Side-chain swaps in a minibinder against dihydrofolate reductase

The target is dihydrofolate reductase from Alphaproteobacteria.

Target sequence: MTKVAVWCRHQNDNIIGIGPHIPWHISSDFKRFRRITEGQNIVAGEKTYESFPNRTLPNRKIYVLTLNKNYEVSDKENHFVVSDINNFQEFEQDLYISGGATIYKLFMNKHEKLMPDIVVDSMYKGEINPDLKGDKIDISECIEIMSKKYFKISSDYEEDNITTTVWVKKGDFVEQSVLKRIILAIENKGAVR

Starting binder sequence: MSNKNLSIPEQKKEVLKLIKQLELFMGEKPVPENFGEQILDYFGIDPDSPLGKELSKFFNDFKEKNPEIKKKKGKVKLKELFKALKEFLKK

In silico complex, binder last:
Amino acid sequence: MTKVAVWCRHQNDNIIGIGPHIPWHISSDFKRFRRITEGQNIVAGEKTYESFPNRTLPNRKIYVLTLNKNYEVSDKENHFVVSDINNFQEFEQDLYISGGATIYKLFMNKHEKLMPDIVVDSMYKGEINPDLKGDKIDISECIEIMSKKYFKISSDYEEDNITTTVWVKKGDFVEQSVLKRIILAIENKGAVR
Amino acid sequence: MSNKNLSIPEQKKEVLKLIKQLELFMGEKPVPENFGEQILDYFGIDPDSPLGKELSKFFNDFKEKNPEIKKKKGKVKLKELFKALKEFLKK
């Protein structure tokens, strides 16, 4: 089982949200996320799940990690409620950790056996919408762990003021077919027709 | 590779796996000036361990044989370093 964290953060401050909002609207960011996760299993919190168009992503299974055991999913065949993160220790399929901040922190820092093998780090270099209201939500703890325990194995991939890089956990061999697929998903989008 | 319970032969087998991973992305890239430190860090090997000292000697010897690496004009690709490293680890 390969675990992959996928995020897009603001440069320098590592913000991924302001209140309930994603602080930028860049179509290439969501398109990259869709290519990376196509046909895969996703784990996300409630707010991230609710941010998906129509609360779904085609051809993907979605695991909503929440303490609310009665949380209602929009597709009972392909979406599942998980109330205990340790249930993923028995998981045999590849898992794409898709946020938000609490979910990233749980996998990156609170559960060593579930620590991602691969991090896809997208860094948005533009300005945050100044009109957004709410608490700033960041993943600086995760970025610190990434800088210490992961090795950047890819070139910088630039698209729409976003730099994307791929990081692998130091000293660990990861499944090469997964790593190749992720790199191809990132590189092919960088080639504009 | 931070697992202190592995024997040196077992550590060398794990390093050989990690070389294959590096070759996937970096084989055609030029060897960087500080490649020894970066590669040991990637392997998760303490430079002061028995294997770390052995690898550091290998990297220094490779750098001496390929002085153009220090000039950043090197035509030496990482795949050449990895080939030599694999041979070194098998002895």

All structures and binding outcomes here are computational predictions, and none has been measured.

Binder residue F25, in helix 1, rests against the target's I153, L179 and I183. What does the swap F25V do?

Prediction: The variant ranks worse, and the model cannot place it on the target with confidence. Valine is still hydrophobic, but probably too short to span the three side chains that the ring covers. The starting design remains the parent sequence, on which the next variant is built.

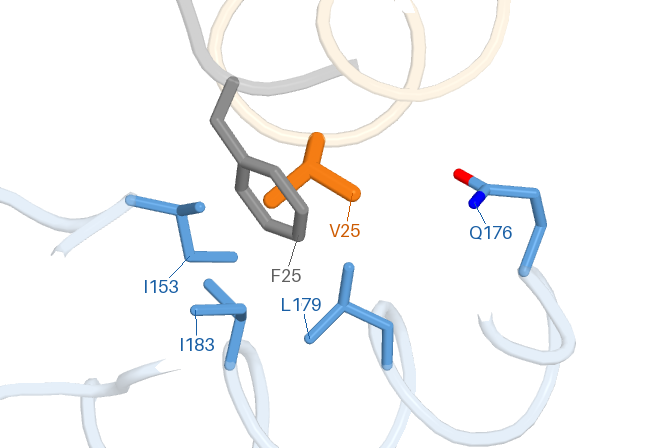
F25V beside target I153, Q176, L179 and I183, with the old side chain gray, the new one orange and target residues blue. Throughout, dashed lines are the polar contacts of just the one model drawn; the description keeps to bonds found in a majority of the models.

G44, in a binder loop, only grazes target G171. How does G44L compare with the parent sequence?

Prediction: Predicted binding is improved, and G44L is carried forward. L44 lies against target K170 and G171, although binder Y42 loses its contact with target V168. The gain likely comes from covering part of this target loop with a nonpolar side chain where glycine offers none.

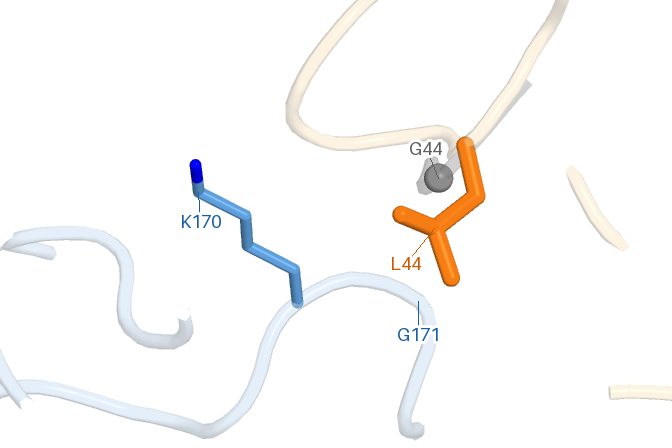
G44L with target residues K170 and G171.

The binder's E14, in helix 1, has no steady target contact, and its Q38, in helix 2, just brushes target F151. What follows from E14R together with Q38P?

Prediction: This variant ranks better and becomes the parent sequence. R14 touches target G171 and hydrogen bonds to its backbone, while P38 still hardly meets F151. Elsewhere, binder M26 gains contact with target I153, and binder Q21 loses its hydrogen bond to target Q176. Arginine's reach and hydrogen-bond donors plausibly suit an exposed loop backbone, but the effects of the two swaps cannot be separated.

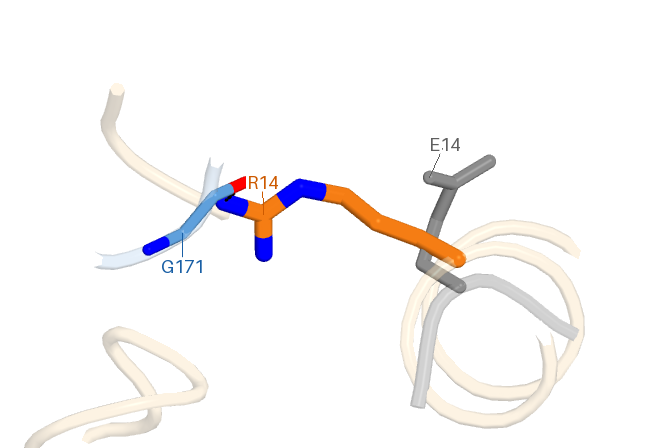
E14R with target residue G171.

In binder helix 1, L18 sits against target G171, D172 and F173, and L24 against target Q176 and K180. How do L18A and L24Y fare together?

Prediction: The variant is a far poorer predicted binder, with no reliable bound arrangement, and neither swap is kept. Alanine may leave a gap at the target loop, tyrosine may crowd the target helix, or both.

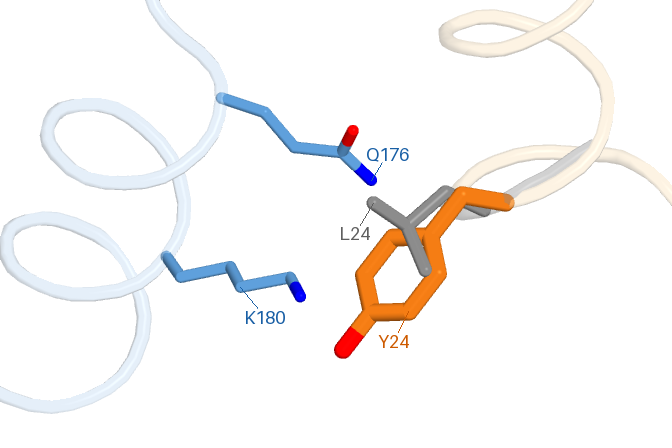
L24Y with target residues Q176 and K180.

Binder Y42, in helix 2, contacts target F151 and K170 and shares a backbone-to-backbone hydrogen bond with G171, in the target loop that binder L18 also touches. What if Y42F is combined with L18F?

Prediction: By the model, this variant is much less likely to bind, and its placement is uncertain. The parent sequence stands. Y42F removes only a hydroxyl, which the backbone bond does not use, so crowding by the larger ring at position 18 is a reasonable suspicion, though the pair cannot prove it.

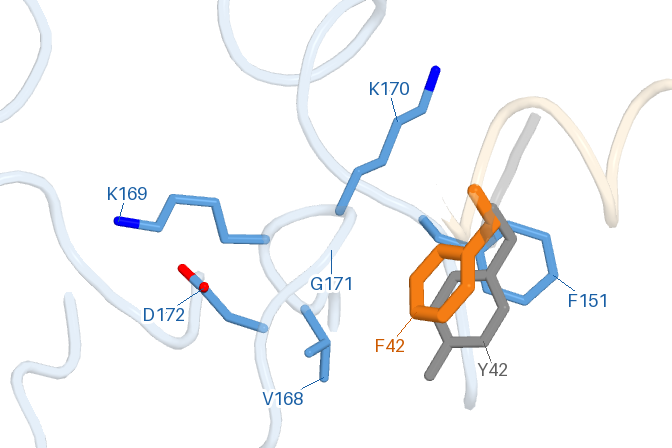
Y42F among target F151, V168, K169, K170, G171 and D172.

Binder F25 now touches target I153, L179, K180 and I183, while binder F43, in helix 2, scarcely reaches target G171. What is the effect of F25Q with F43K?

Prediction: Predicted binding is greatly reduced, no convincing complex forms in the model, and both swaps are dropped. Glutamine probably covers the hydrophobic patch poorly. F43 might help hold the binder's own fold together, so a charged lysine there could also contribute.

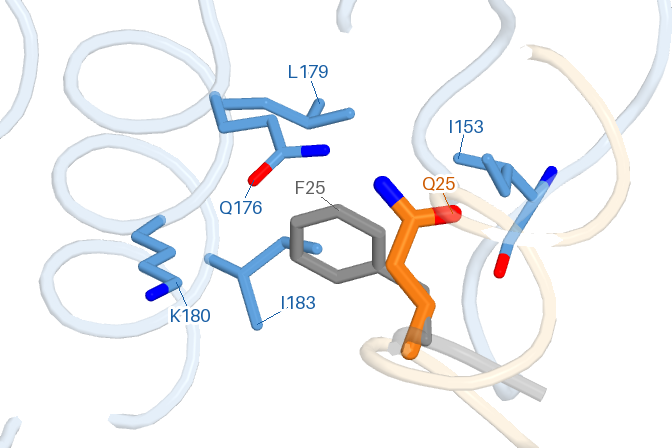
F25Q laid onto the parent's pose, near target I153, Q176, L179, K180 and I183.

The binder's loop residue K29 hydrogen bonds to the backbone of target S154 and leans on S155, while its L24 meets target Q176 and K180. Where does a variant with L24P and K29N rank?

Prediction: It ranks far worse, without a dependable pose, so the parent sequence stays. Proline lacks the backbone NH that a helix uses and may distort helix 1 at the interface. Asparagine may also be too short to reach S154.

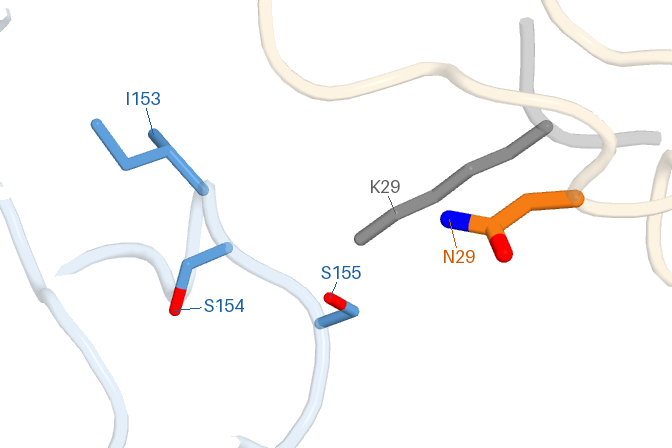
K29N with target residues I153, S154 and S155.

Binder Q21, in helix 1, touches target I153, F173 and L179 and hydrogen bonds to the backbone of D172 and V174. Binder D41, in helix 2, forms a salt bridge with target K170. What happens with Q21V and D41V?

Prediction: The variant is expected to be a much weaker binder and is set aside. The model finds no trustworthy placement. Valine's side chain can make neither hydrogen bonds nor a salt bridge, which suggests that at least one of these polar contacts matters, although valine is also a poor helix former.

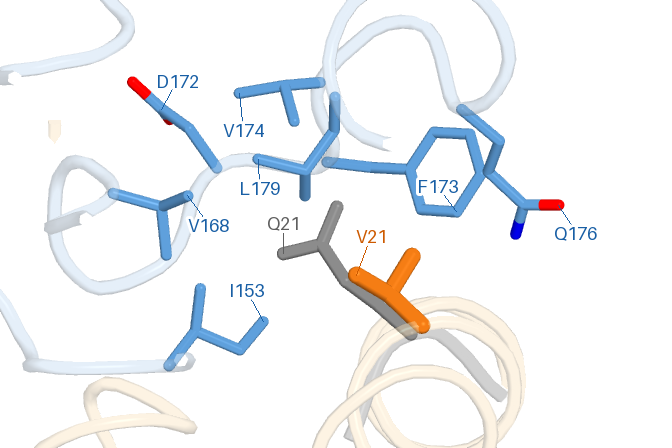
Q21V laid onto the parent's pose, near target I153, V168, D172, F173, V174, Q176 and L179.

Binder F25 covers target I153, L179, K180 and I183, and binder L44 covers target K170 and G171. How does the pair F25L and L44R perform?

Prediction: Predicted binding is sharply reduced, the pose is unresolved, and neither swap is retained. Leucine lacks the broad face of a ring, and arginine brings positive charge near target K170. Either could be responsible.

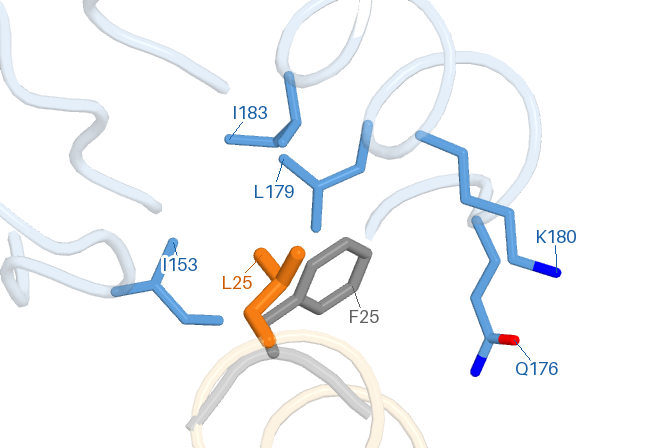
F25L with target I153, Q176, L179, K180 and I183.

K17, in binder helix 1, lies against target F173, and binder F25 still occupies the patch around target I153 and L179. What comes of K17L plus F25W?

Prediction: The result is a better predicted binder, and both swaps enter the parent sequence. L17 keeps the F173 contact. W25 retains target I153, L179, K180 and I183 and adds a hydrogen bond to Q176, to which binder Q21 also bonds again. Binder L22 loses its contact with target I153, and binder K29 its bond to target S154. Tryptophan offers both a wide ring and an NH donor, and leucine is a natural partner for phenylalanine, so either swap may help.

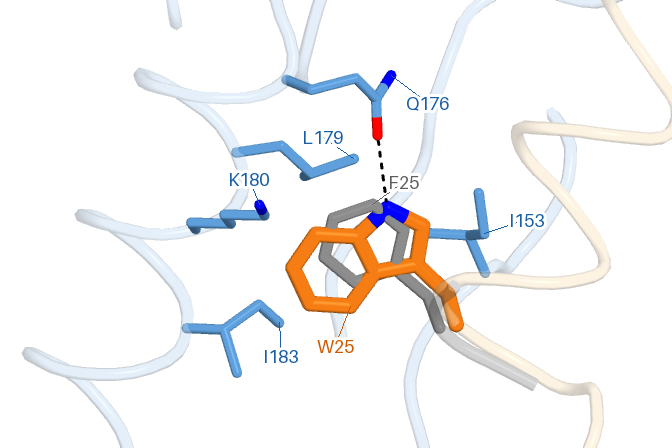
F25W with target I153, Q176, L179, K180 and I183.

In binder helix 1, L22 now rests on target F151, and L18 remains against target G171, D172 and F173. What do L18N and L22V do together?

Prediction: The variant ranks worse and is not carried forward. N18 touches G171 and hydrogen bonds to the backbone of G171 and D172, but loses F173. V22 only skims target F151 and I153. Binder R14 gains a salt bridge with target D172. The new polar contacts apparently fail to repay the lost nonpolar packing, perhaps because polar groups must give up water to form them.

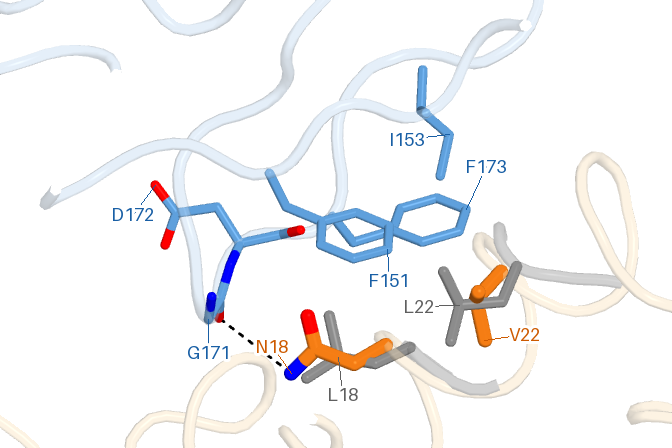
L18N and L22V with target F151, I153, G171, D172 and F173.

Among the binder's loop residues, N3 makes no lasting target contact, and K29 now only brushes target S154 and S155. How does N3M with K29R compare?

Prediction: By the model, this variant is more likely to bind, and it becomes the parent sequence. R29 hydrogen bonds to the backbone of target I153 and S154, while M3 has no steady contact. Arginine's several donors suit backbone carbonyls, making it the more visible explanation, but an indirect effect of N3M is not excluded.

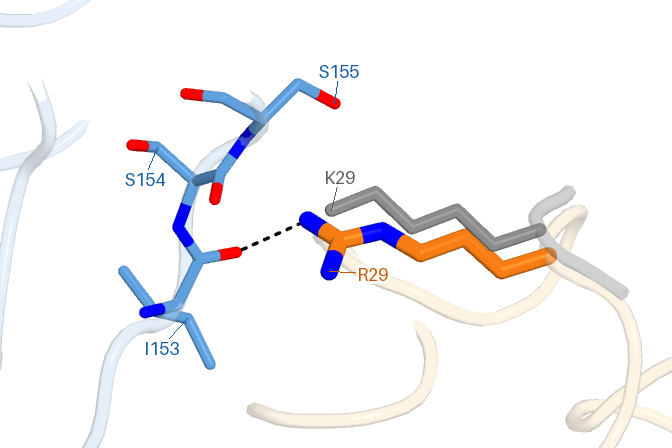
K29R with target residues I153, S154 and S155.

Binder L18 lies along target G171, D172 and F173, and binder L24 now touches target Q176. What results from L18E and L24R?

Prediction: This pair ranks far worse, yields no credible pose and is discarded. Glutamate would put negative charge beside target D172, and arginine positive charge near target K180. Every variant that replaces L18 has fallen behind, which suggests leucine fits especially well, although each carries a second swap.

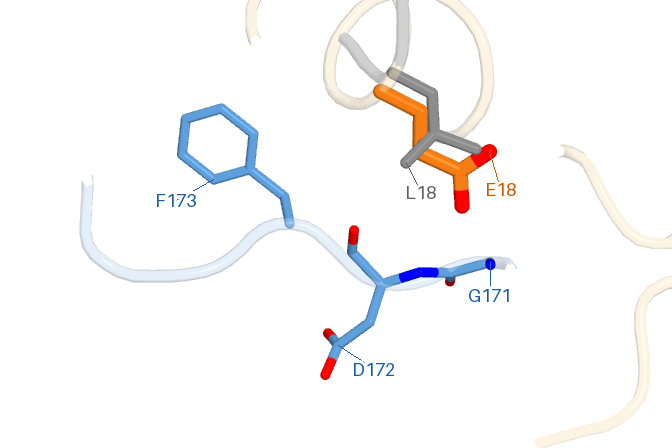
L18E with target residues G171, D172 and F173.

Binder W25 spans target I153, L179, K180 and I183 and hydrogen bonds to Q176. What does W25H do on its own?

Prediction: Predicted binding is essentially unchanged, and the parent sequence keeps W25. H25 loses K180 but holds the other contacts, including the hydrogen bond, and binder Q21 gains contact with target I153. A flat ring that can hydrogen bond seems to matter more here than sheer size.

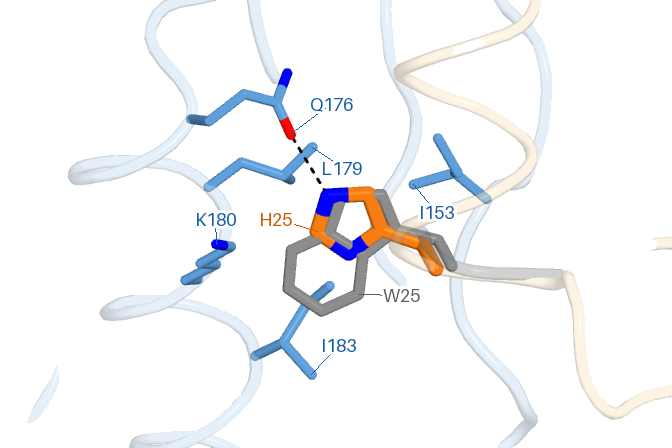
W25H with target I153, Q176, L179, K180 and I183.

Binder L22 sits against target F151. How does the single swap L22Y fare?

Prediction: The variant is expected to be a far weaker binder, so L22 stays. Y22 still touches F151, and the contacts do not explain the drop. The larger, more polar side chain may simply fit this space poorly.

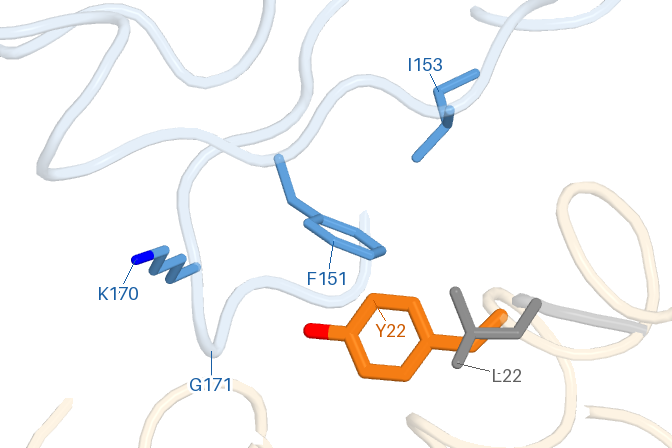
L22Y with target F151, I153, K170 and G171.

The best design overall carries N3M, E14R, K17L, F25W, K29R, Q38P and G44L. It ranks far better than the start, and its interface is predicted with confidence.

Final binder sequence: MSMKNLSIPEQKKRVLLLIKQLELWMGERPVPENFGEPILDYFLIDPDSPLGKELSKFFNDFKEKNPEIKKKKGKVKLKELFKALKEFLKK

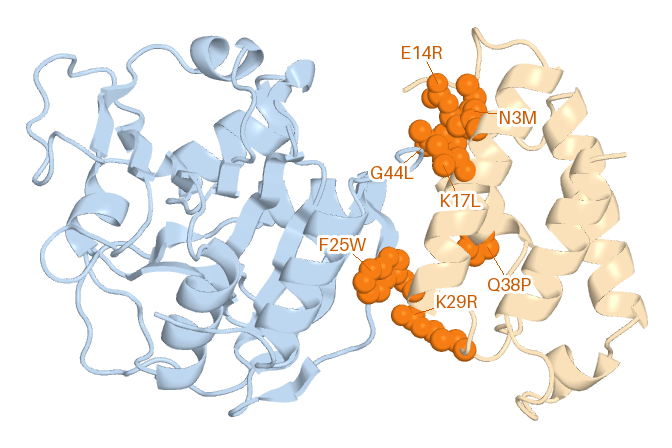
The final complex, with the target pale blue, the binder pale orange and side chains that differ from the start as orange spheres.

Against this target, the predictions favor an aromatic ring at binder position 25 over target I153, L179 and I183, with tryptophan and histidine both able to bond to Q176. They favor leucines at binder positions 18, 22 and 44, against target F151 and the loop from K170 to F173. Binder L17, L24, M26 and Y42 extend that packing.

The favored polar contacts largely address the target's backbone: binder Q21 reaches target D172 and V174, and binder R29 reaches target I153 and S154. Binder D41 adds a salt bridge to target K170.

The predictions most directly disfavor valine at binder position 25 and tyrosine at 22. With less certainty, because the swaps come in pairs, they also argue against replacing L18, putting proline in helix 1, removing the polar groups of Q21 and D41 together, or placing like charges beside target K170, D172 and K180.